The target is 8-oxo-dGTP diphosphatase from Planctomycetaceae, and the binder is an antibody Fv with one heavy-chain and one light-chain variable domain. Every structure here is computed, and each change in binding is likewise a prediction, not a measurement. Residues are numbered sequentially along each chain, not by an antibody scheme.

Target sequence: MQIIGISLVEHENCYVVGIRPEGAVLAGFAEFPGGKQLLPESTSETAVRECREETGLQVEALRLLHQEQFTYEHGEVLLDFWQCKLVDGQSPDSLQAPWKWIPRNELDSYSFPPANAVVLEQIRISTPVD

Starting design: VH: QVQLVQSGAEVKKPGSSVKVSCKASGGTLNIPGLSWVRQAPGQGLEWMGGIEHIYGLINYAQKFQGRVTITADESTSTAYMELSSLRSEDTAVYYCARPAYGTPHTPGKAIWGQGTMVTVSS VL: DIQMTQSPSTLSASVGDRVTITCRASQSVIREVAWYQQKPGKAPKLLIYKASRLASGVPSRFSGSGSGTEFTLTISSLQPDDFATYYCQQLLREPFTFGGGTKVEIK

Folding the sequences together gives this model.
């Protein structure tokens, strides 16, 4: 089983989102930071580590929002979606290109994989963090 | 400008296999999101399998599990669907499709191949 | 599997009519629904994605609405080019099932 930790990094009603660049196989496809779990870490630790490696941001995982599981020809994949916030003292301006802060109410205008649909709906209907 | 061009019609015997190709021209085959859909004569559309998201997963409808294999060759911008153990009920037009979702600045556009008729008869 | 029940199966209408086609999912598909138009001998053409987003190059007389389990495709004023078969598809969970289709015929 392959296990993926994904960070839903929220700050001031915006989320960290990457848009795959022109020339890539997945050009224009939106994504959240994340990647493969490296044991013995937990999936929350995976989400935090991948976020730092990919975006430069230090974040804290707050809660598991959603879990997706898929079966494919060579095994199973588990996706854990973690709500995250910036750690105290982390500047949101440290976000590295090509990652962007996208307003919550604009997420619905981007093409994400179907696996993200449930978590995107949860974000859409949720109350913004005070 | 991206077009999906499929291989030609085929006539097959029960118990054999068919392999249909789907070649992107005028751009890159965007393998995630590529689906295979079939339509029997006079019937509706039926999803067979595809690559659904950025983690490279290939999945199949349960009805076809064990009989269908989806592959791709990025160097030639070509995807393949192979259906084995053919039955007369597998007579259909087979489509490859790349559903494209839009961005705030670019409305979505889906791209479908022209279809490949596969006839299974003894 | 999520079943998509499309109604009506056949619809007779005149040019200028408002046409409404309904698709019902057996469980919530959120807003992950696409609508397609298909003419005989042709591949399906995307009209609407994500329940309500108009696809590139599609006339504004086409619109989609709904969320959860009930979805509607509307043609505000039917044109001669709109006589075709229409399909909904859910895109939340594999298998990404289609509705049974609605054939829109000239009255």
């Amino acid at each position: 089983m392959q296990i993926i930790g994904i960070s839903l990094v929220e700050h001031e009603n915006c989320y960290v989102v990457g848009i795959r660049p022109e020339g890539a196989v997945l050009a224009g496809f939106a994504e959240f930071p994340g990647g493969k779990q490296l044991l013995p870490e937990s999936t929350s630790e995976t989400a935090v580590r991948e976020c730092r490696e990919e975006t430069g941001l230090q974040v804290e995982a707050l809660r598991l929002l959603h879990q997706e599981q898929f079966t494919y020809e060579h095994g199973e994949v588990l996706l854990d979606f973690w709500q995250c916030k910036l750690v105290d003292g982390q500047s949101p301006d440290s976000l590295q290109a090509p990652w962007k802060w996208i307003p919550r109410n604009e997420l619905d205008s981007y093409s994400f994989p179907p696996a993200n649909a449930v978590v995107l709906e949860q974000i859409r209907i949720s109350t913004p963090v005070d | 400008q991206v077009q999906l061009v499929q291989s030609g019609a085929e006539v097959k015997k029960p118990g054999s296999s068919v392999k249909v190709s789907c070649k992107a021209s005028g751009g890159t085959l965007n393998i995630p999101g590529l689906s295979w859909v079939r339509q029997a004569p006079g019937q509706g559309l039926e999803w067979m399998g595809g690559i659904e998201h950025i983690y490279g997963l290939i999945n199949y409808a349960q009805k076809f599990q064990g009989r269908v294999t989806i592959t791709a060759d990025e160097s030639t911008s070509t995807a393949y669907m192979e259906l084995s153990s053919l039955r007369s009920e597998d007579t259909a037009v087979y489509y490859c499709a790349r559903p494209a979702y839009g961005t705030p600045h670019t409305p979505g556009k889906a791209i479908w191949g022209q279809g490949t008729m596969v006839t299974v008869s003894s | 599997d999520i079943q998509m029940t499309q109604s009506p199966s056949t619809l007779s209408a005149s040019v200028g009519d408002r046409v409404t086609i309904t698709c019902r999912a057996s469980q919530s598909v959120i807003r992950e629904v696409a609508w397609y138009q298909q003419k005989p001998g042709k591949a399906p053409k995307l009209l609407i994605y994500k329940a309500s987003r108009l696809a590139s190059g599609v006339p504004s007389r086409f619109s989609g609405s709904g969320s959860g389990t009930e979805f509607t495709l509307t043609i505000s004023s039917l044109q001669p080019d709109d006589f075709a078969t229409y399909y909904c598809q859910q895109l939340l969970r594999e298998p990404f099932t289609f509705g049974g289709g609605t054939k829109v015929e000239i009255k």

**Mutant 1: heavy-chain L57T**

The starting design is the first incumbent. Its heavy-chain L57, in CDR-H2, packs against the target's F70, Y72 and V77, and the edit L57T replaces it with a smaller, more polar residue. With L57T, the binder may well bind the target just as before, so the incumbent stays. T57 keeps only Y72. Nearby, heavy-chain H53 picks up the target's P114 and heavy-chain Y55 picks up V77, while heavy-chain I54 loses L26. These neighboring gains possibly make up for the smaller side chain.

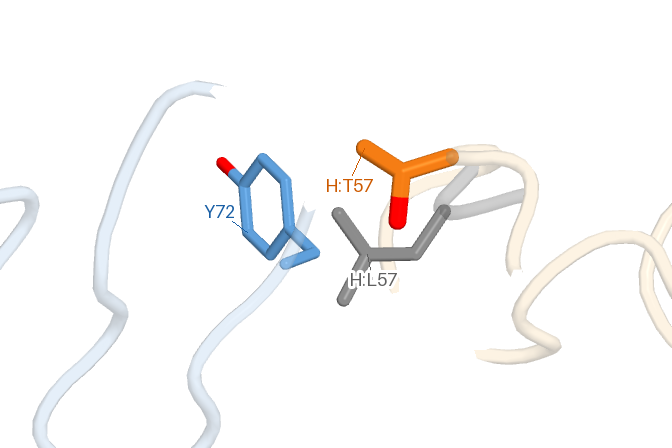
Heavy-chain L57T beside the target's Y72, with the old side chain in gray, the new one in orange and the target's residues in blue; the old binder is laid onto the new pose. Dashes in these pictures mark polar contacts in a single prediction; the discussion ignores those that don't recur across predictions.

**Mutant 2: heavy-chain Y55F with light-chain I30M**

Two edits come together. Heavy-chain Y55, in CDR-H2, packs on the target's I4 and L79; Y55F removes its hydroxyl. Light-chain I30, in CDR-L1, packs on the target's A117, V118 and E121; I30M swaps one hydrophobic side chain for another. For the binder carrying Y55F and I30M, the association with the target is predicted to be on par with the incumbent, which is kept. F55 still covers I4 and L79 and adds V77, and M30 touches the same three residues as I30. Both edits preserve hydrophobic character, which probably explains why so little changes.

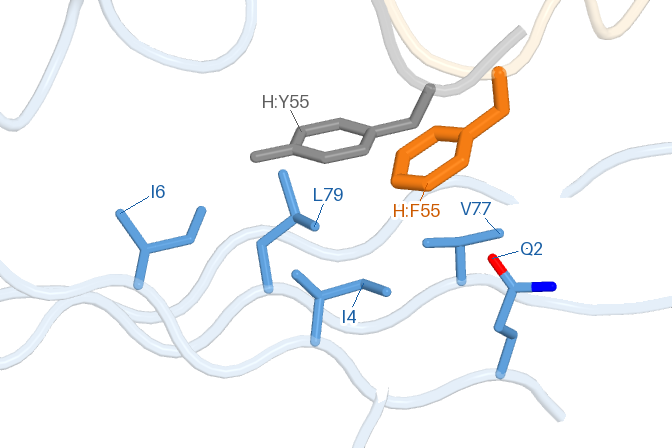
Heavy-chain Y55F near the target's Q2, I4, I6, V77 and L79.

**Mutant 3: heavy-chain T106Q with light-chain L91R**

Heavy-chain T106, in CDR-H3, makes no steady contact with the target, and light-chain L91, in CDR-L3, only grazes the target's P114. T106Q lengthens a polar side chain; L91R trades a hydrophobic one for a positive charge. Carrying T106Q and L91R, the binder is predicted to form an interaction with the target that is stronger than that of the incumbent, and this mutant takes its place. Yet Q106 still has no steady contact and R91 still only grazes P114. Elsewhere, heavy-chain Y101 moves from the target's S111 to G28, and heavy-chain I54 loses L26. The contacts do not account for the gain, nor can it be assigned to either edit.

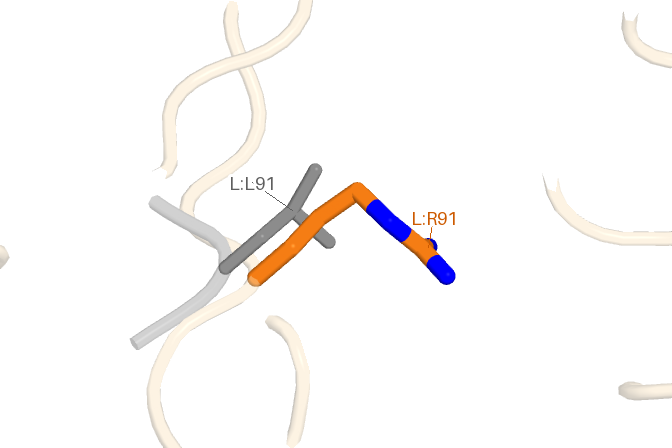
Light-chain L91R, with no target residue close enough to be drawn.

**Mutant 4: heavy-chain P32L with heavy-chain T103N**

Heavy-chain P32, in CDR-H1, packs on the target's V25, while heavy-chain T103, in CDR-H3, has only slight contact with S109. P32L brings in a flexible hydrophobic side chain, and T103N a polar amide. In terms of binding the target, P32L and T103N together presumably make the binder superior to the incumbent, and both are carried forward. L32 itself touches V25 less than P32 did, but N103 now packs on the target's Y110. The side chain of heavy-chain N30 gains a hydrogen bond to the backbone of the target's G23 and rests on A24, and heavy-chain I54 regains L26. These added contacts may underlie the improvement, though the share of each edit is unknown.

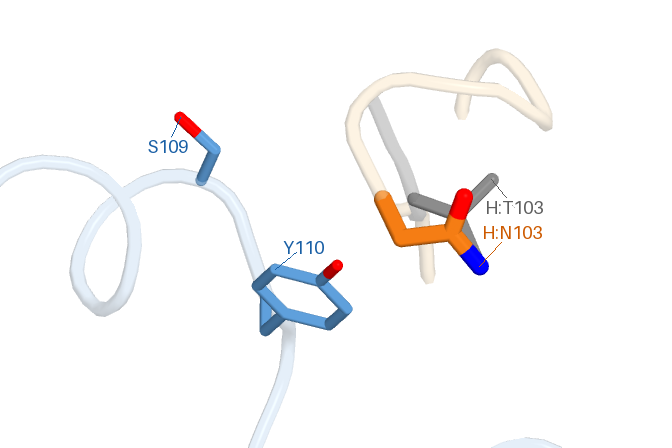
Heavy-chain T103N near the target's S109 and Y110.

**Mutant 5: heavy-chain Y55R with light-chain F96W**

Heavy-chain Y55 now packs on the target's I4, V77 and L79, and light-chain F96, in CDR-L3, packs on P114. Y55R puts a positive charge in place of an aromatic ring; F96W enlarges one. Against the incumbent, Y55R and F96W are predicted to leave the binder a far poorer binder, so neither is kept. R55 loses all three hydrophobic partners and merely brushes Q2, while W96 hardly touches P114. The side chain of heavy-chain R98 also loses its hydrogen bond to the backbone of A27, and light-chain K50 loses its bond to the backbone of D108. A charge facing a hydrophobic patch is a likely contributor, but the pair leaves the blame unresolved.

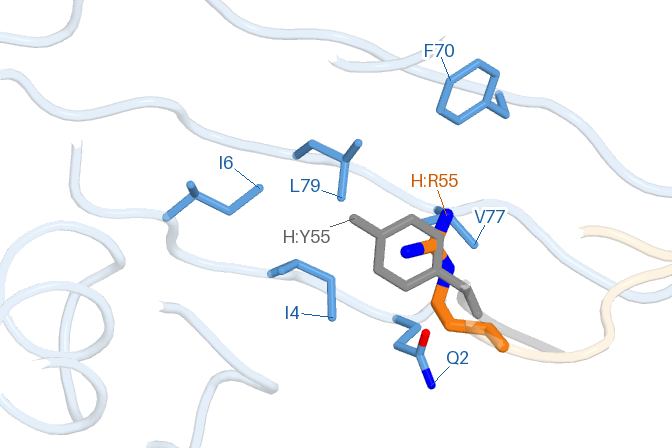
Heavy-chain Y55R near the target's Q2, I4, I6, F70, V77 and L79.

**Mutant 6: light-chain K50D**

Light-chain K50, in CDR-L2, forms a salt bridge with the target's D108, and its side chain hydrogen-bonds to the backbone of D108 and Y110. K50D reverses its charge. With K50D, the binder may well bind the target far less avidly, and the incumbent stands. D50 has only a slight contact with S111, and the whole binder shifts on the target; heavy-chain N30 loses its contacts with G23 and A24. The likely reason is electrostatic: an aspartate here can no longer pair with D108, and would repel it.

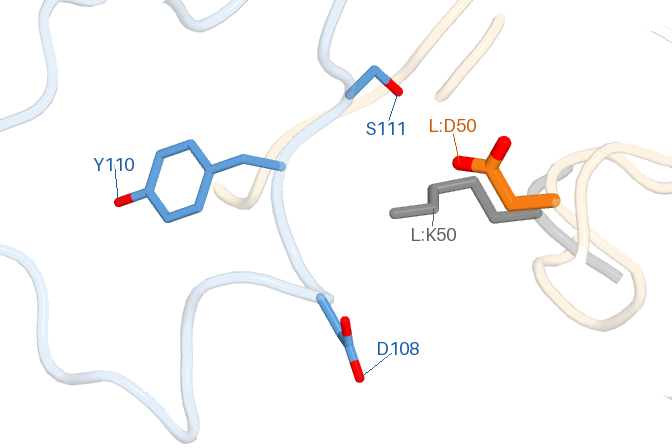
Light-chain K50D near the target's D108, Y110 and S111.

**Mutant 7: light-chain I30R**

Light-chain I30 still packs on the target's A117, V118 and E121. I30R replaces this hydrophobic side chain with a long, charged one. For the binder carrying I30R, the association with the target is predicted to be strongly disfavored relative to the incumbent, which remains. R30 does gain a salt bridge with E121 and a side-chain hydrogen bond to the backbone of A117. However, it gives up V118, and the light chain loses the K50 salt bridge with D108, the R53 hydrogen bond to the backbone of D108, and the packing of E32 on A117. The new bridge apparently cannot repay these losses.

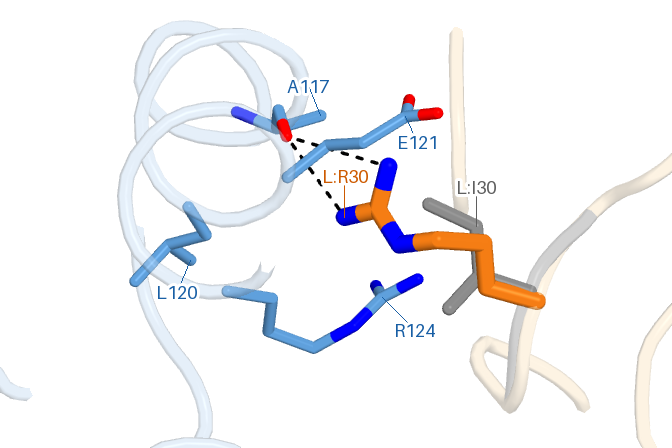
Light-chain I30R near the target's A117, L120, E121 and R124, with the old binder laid onto the new pose.

**Mutant 8: heavy-chain L32Y**

Heavy-chain L32, which arrived with P32L, has only a marginal contact with the target's V25. L32Y substitutes a larger aromatic residue. Carrying L32Y, the binder is predicted to form an interaction with the target that matches that of the incumbent, so L32 is retained. Y32 touches V25 just as lightly, and no other contact changes. The side chain probably has too little contact here for its identity to matter much.

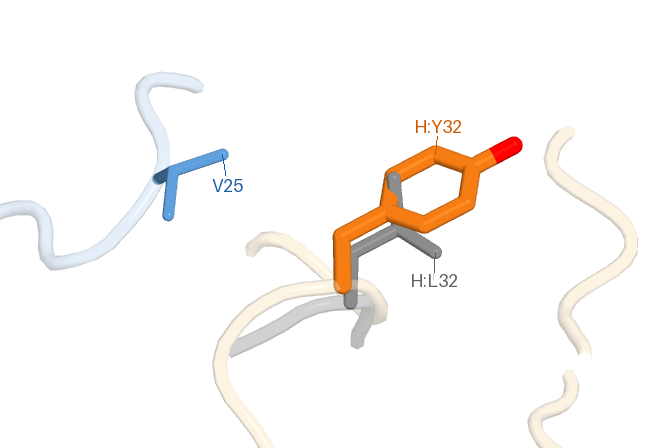
Heavy-chain L32Y near the target's V25.

**Mutant 9: light-chain L92D**

Light-chain L92, in CDR-L3, lies at the edge of the target's P114 and A117, with little contact to either. L92D introduces a negative charge. In terms of binding the target, L92D presumably makes the binder far inferior to the incumbent, and it is dropped. D92 has the same slight contacts as L92. Light-chain K50 gains packing on D108 and Y110, while light-chain E32 loses A117. A charge beside two nonpolar residues is unfavorable, but the contacts alone do not explain so large a drop.

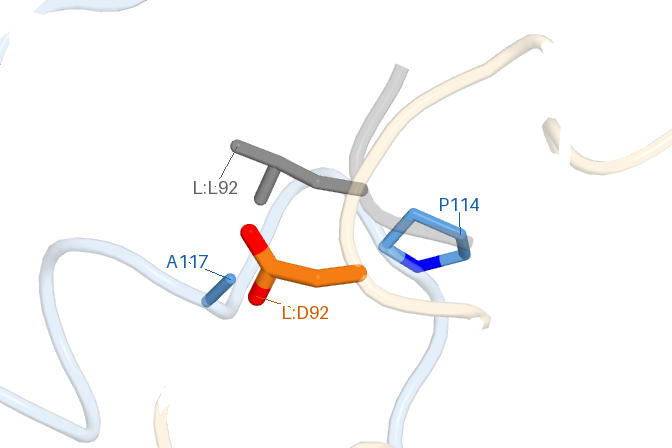
Light-chain L92D near the target's P114 and A117.

**Mutant 10: heavy-chain G33R**

Heavy-chain G33, in CDR-H1, has no side chain and no steady contact with the target. G33R adds a long, positively charged one. Against the incumbent, G33R is predicted to leave the binder a poorer binder, and G33 stays. R33 does pack on the target's V25, L26 and A27, and heavy-chain Y60 gains E73. In exchange, heavy-chain N30 loses A24 and V25, and heavy-chain I54 loses R20. The added bulk perhaps displaces neighbors that were better placed.

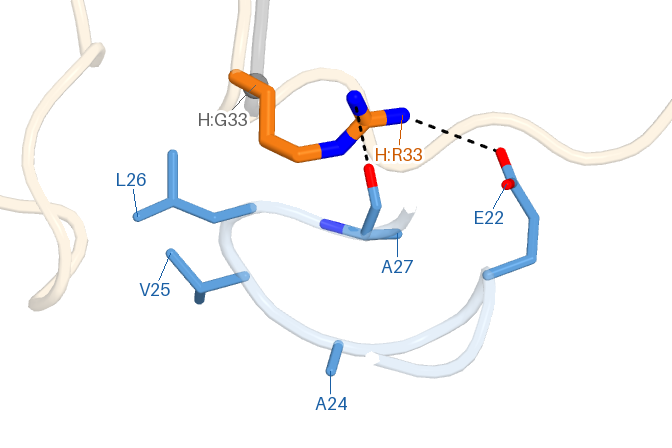
Heavy-chain G33R near the target's E22, A24, V25, L26 and A27.

**Mutant 11: light-chain I30L**

The edit I30L returns to the light-chain residue that packs on the target's A117, V118 and E121, this time exchanging it for a hydrophobic residue of equal size. With I30L, the binder may well bind the target just as before, and the incumbent is unchanged. L30 keeps all three contacts, and heavy-chain T28 adds packing on E22. The preserved size and hydrophobicity plausibly explain the match.

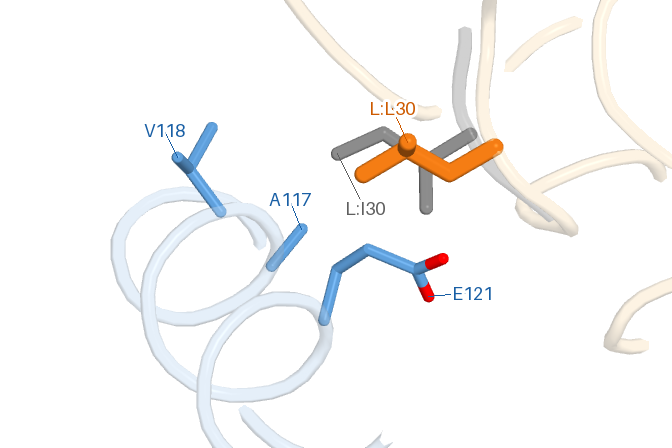
Light-chain I30L near the target's A117, V118 and E121.

**Mutant 12: heavy-chain H53N**

Heavy-chain H53, in CDR-H2, packs on the target's F70 and Y72 and hydrogen-bonds to Y72. H53N makes the side chain smaller while keeping it polar. For the binder carrying H53N, the association with the target is predicted to be favored over the incumbent, and N53 is carried forward. N53 itself keeps only the packing on Y72. Its neighbors gain more: heavy-chain I58 forms a backbone-to-backbone hydrogen bond with E73, the side chain of N59 bonds to the backbone of T71, and Y60 packs on E73. A smaller residue may let this stretch settle closer to the target.

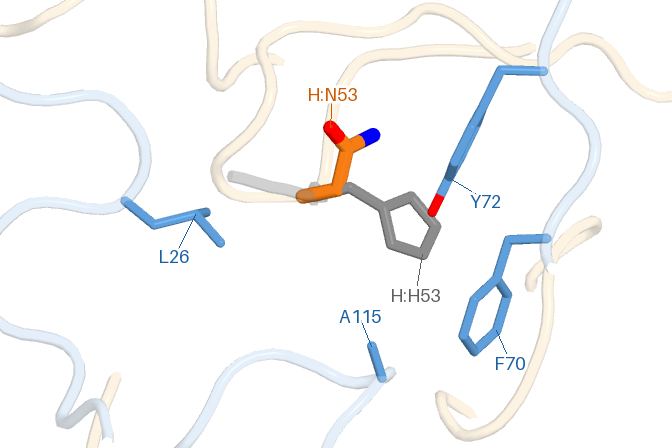
Heavy-chain H53N near the target's L26, F70, Y72 and A115.

**Mutant 13: light-chain R93I**

Light-chain R93, in CDR-L3, forms a salt bridge with the target's E68 and packs on F70. R93I removes the charge. Carrying R93I, the binder is predicted to form an interaction with the target that matches that of the incumbent, so R93 remains. I93 has no steady contact with the target at all. The lost salt bridge therefore seems to contribute little on balance.

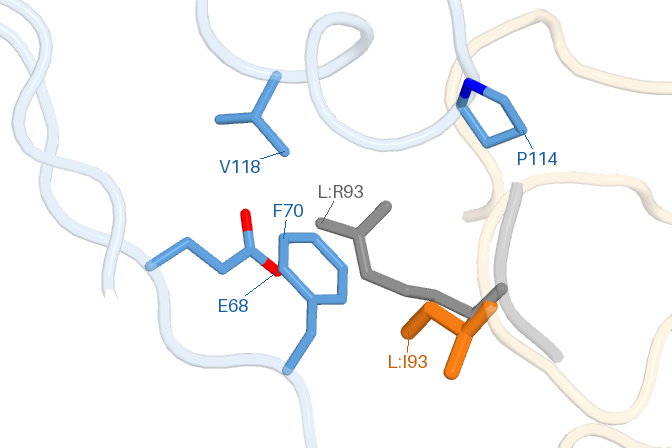
Light-chain R93I near the target's E68, F70, P114 and V118.

**Mutant 14: heavy-chain N103Y**

Heavy-chain N103 now has only glancing contact with the target's I19, G28, S109 and Y110. N103Y offers a large aromatic ring. In terms of binding the target, N103Y presumably makes the binder on par with the incumbent, and N103 is kept. Y103 packs on Y110, but this extra aromatic contact appears to bring no net benefit.

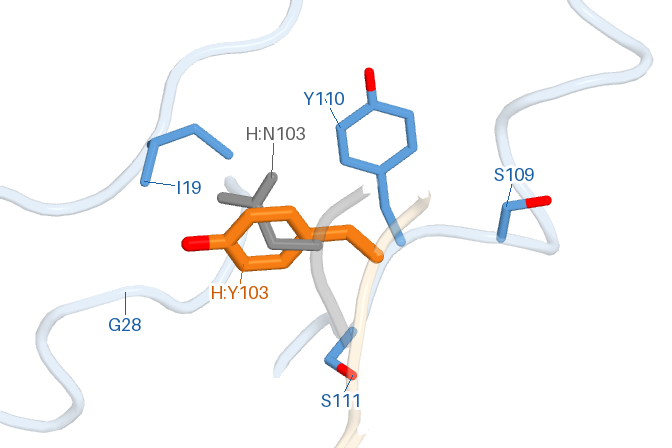
Heavy-chain N103Y near the target's I19, G28, S109, Y110 and S111.

**Mutant 15: heavy-chain I58Y**

Heavy-chain I58, in CDR-H2, meets the target's E73 through a hydrogen bond between the two backbones. I58Y changes the side chain alone. Against the incumbent, I58Y is predicted to leave the binder an unchanged binder, and I58 stays. Y58 keeps the backbone bond, although heavy-chain Q65 loses its hydrogen bond to E73. The key contact does not depend on the side chain, which likely explains the tolerance.

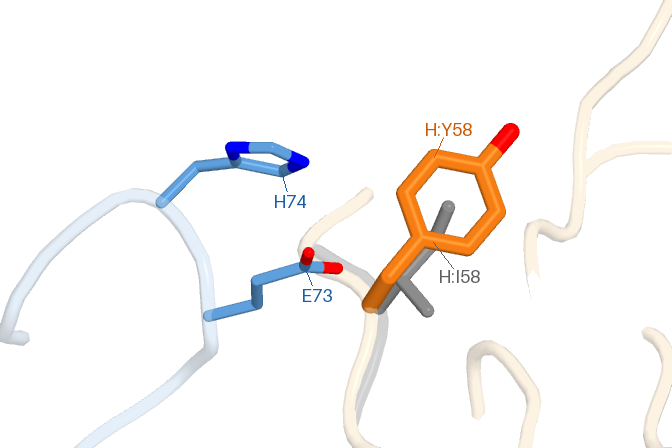
Heavy-chain I58Y near the target's E73 and H74.

**Mutant 16: light-chain R93N**

The edit R93N tests the light-chain partner of the target's E68 and F70 again, now with a short, neutral, polar residue. With R93N, the binder may well bind the target just as before, and the incumbent holds. N93, like I93, makes no steady contact. Two quite different replacements thus suggest that the arginine is dispensable here.

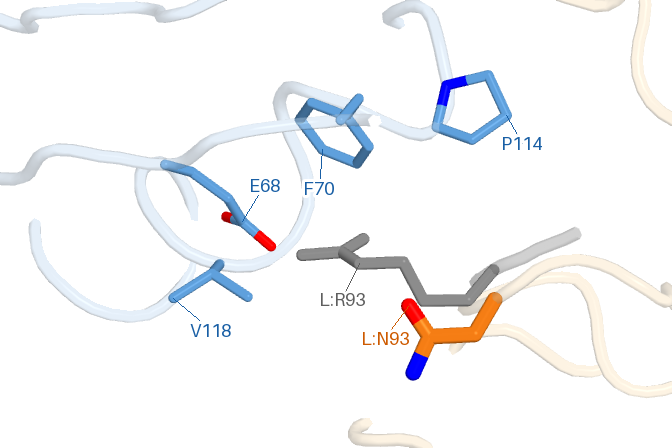
Light-chain R93N near the target's E68, F70, P114 and V118.

**Mutant 17: heavy-chain A100P**

Heavy-chain A100, in CDR-H3, barely reaches the target's F29. A100P introduces proline, which restricts the backbone. For the binder carrying A100P, the association with the target is predicted to be favored over the incumbent, and P100 is adopted. P100 touches F29 no more than A100 did, so the contacts do not explain the gain. A stiffer loop is one possibility.

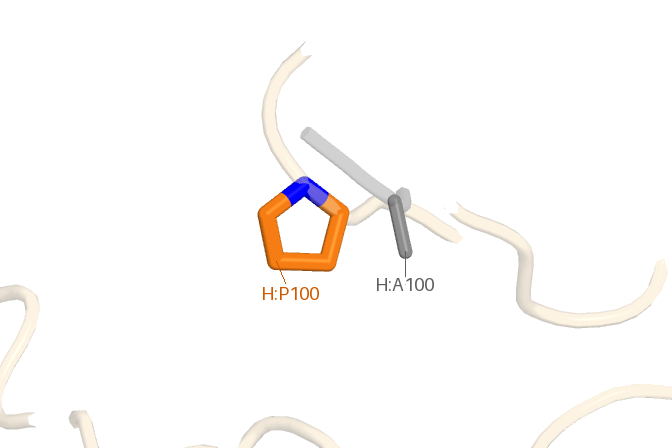
Heavy-chain A100P, with no target residue close enough to be drawn.

**The final design**

This last mutant is the best overall, and is predicted to bind far more strongly than the starting design. It carries heavy-chain P32L, H53N, A100P, T103N and T106Q, and light-chain L91R.

Final design: VH: QVQLVQSGAEVKKPGSSVKVSCKASGGTLNILGLSWVRQAPGQGLEWMGGIENIYGLINYAQKFQGRVTITADESTSTAYMELSSLRSEDTAVYYCARPPYGNPHQPGKAIWGQGTMVTVSS VL: DIQMTQSPSTLSASVGDRVTITCRASQSVIREVAWYQQKPGKAPKLLIYKASRLASGVPSRFSGSGSGTEFTLTISSLQPDDFATYYCQQRLREPFTFGGGTKVEIK

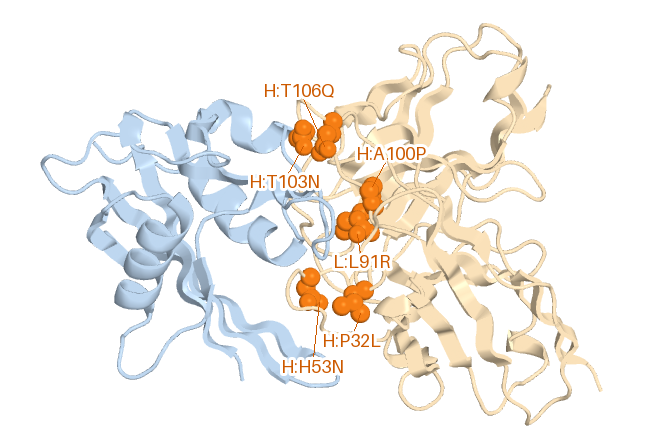
The whole final complex, with the target in pale blue, the binder in pale orange and the side chains that differ from the start as orange spheres.

**What this target wants from a binder**

The predictions favor a hydrophobic residue at light-chain 30, against the target's A117 and V118: isoleucine and leucine serve equally, methionine also holds up in a paired edit, and arginine is poorly tolerated. Heavy-chain 55 faces I4, V77 and L79 and suits an aromatic ring; arginine there looks unwise, though it was tried only alongside F96W. At light-chain 50, a positive charge suits D108, and a negative one is best avoided. An acid at light-chain 92 is also disfavored.

In the heavy chain, small residues are favored at 33 and 53, where glycine outperforms arginine and asparagine outperforms histidine. They accompany useful contacts by N30 with the G23 to V25 stretch and by residues 58 to 60 with T71 to E73. Proline at 100 is favored for reasons the contacts leave open.

Other positions are forgiving: heavy-chain 32, 57, 58 and 103 each accept a changed side chain, and light-chain 93 can lose its salt bridge with E68 at no predicted cost. A new contact is therefore no guarantee of better binding; what matters is whether the neighboring contacts survive it.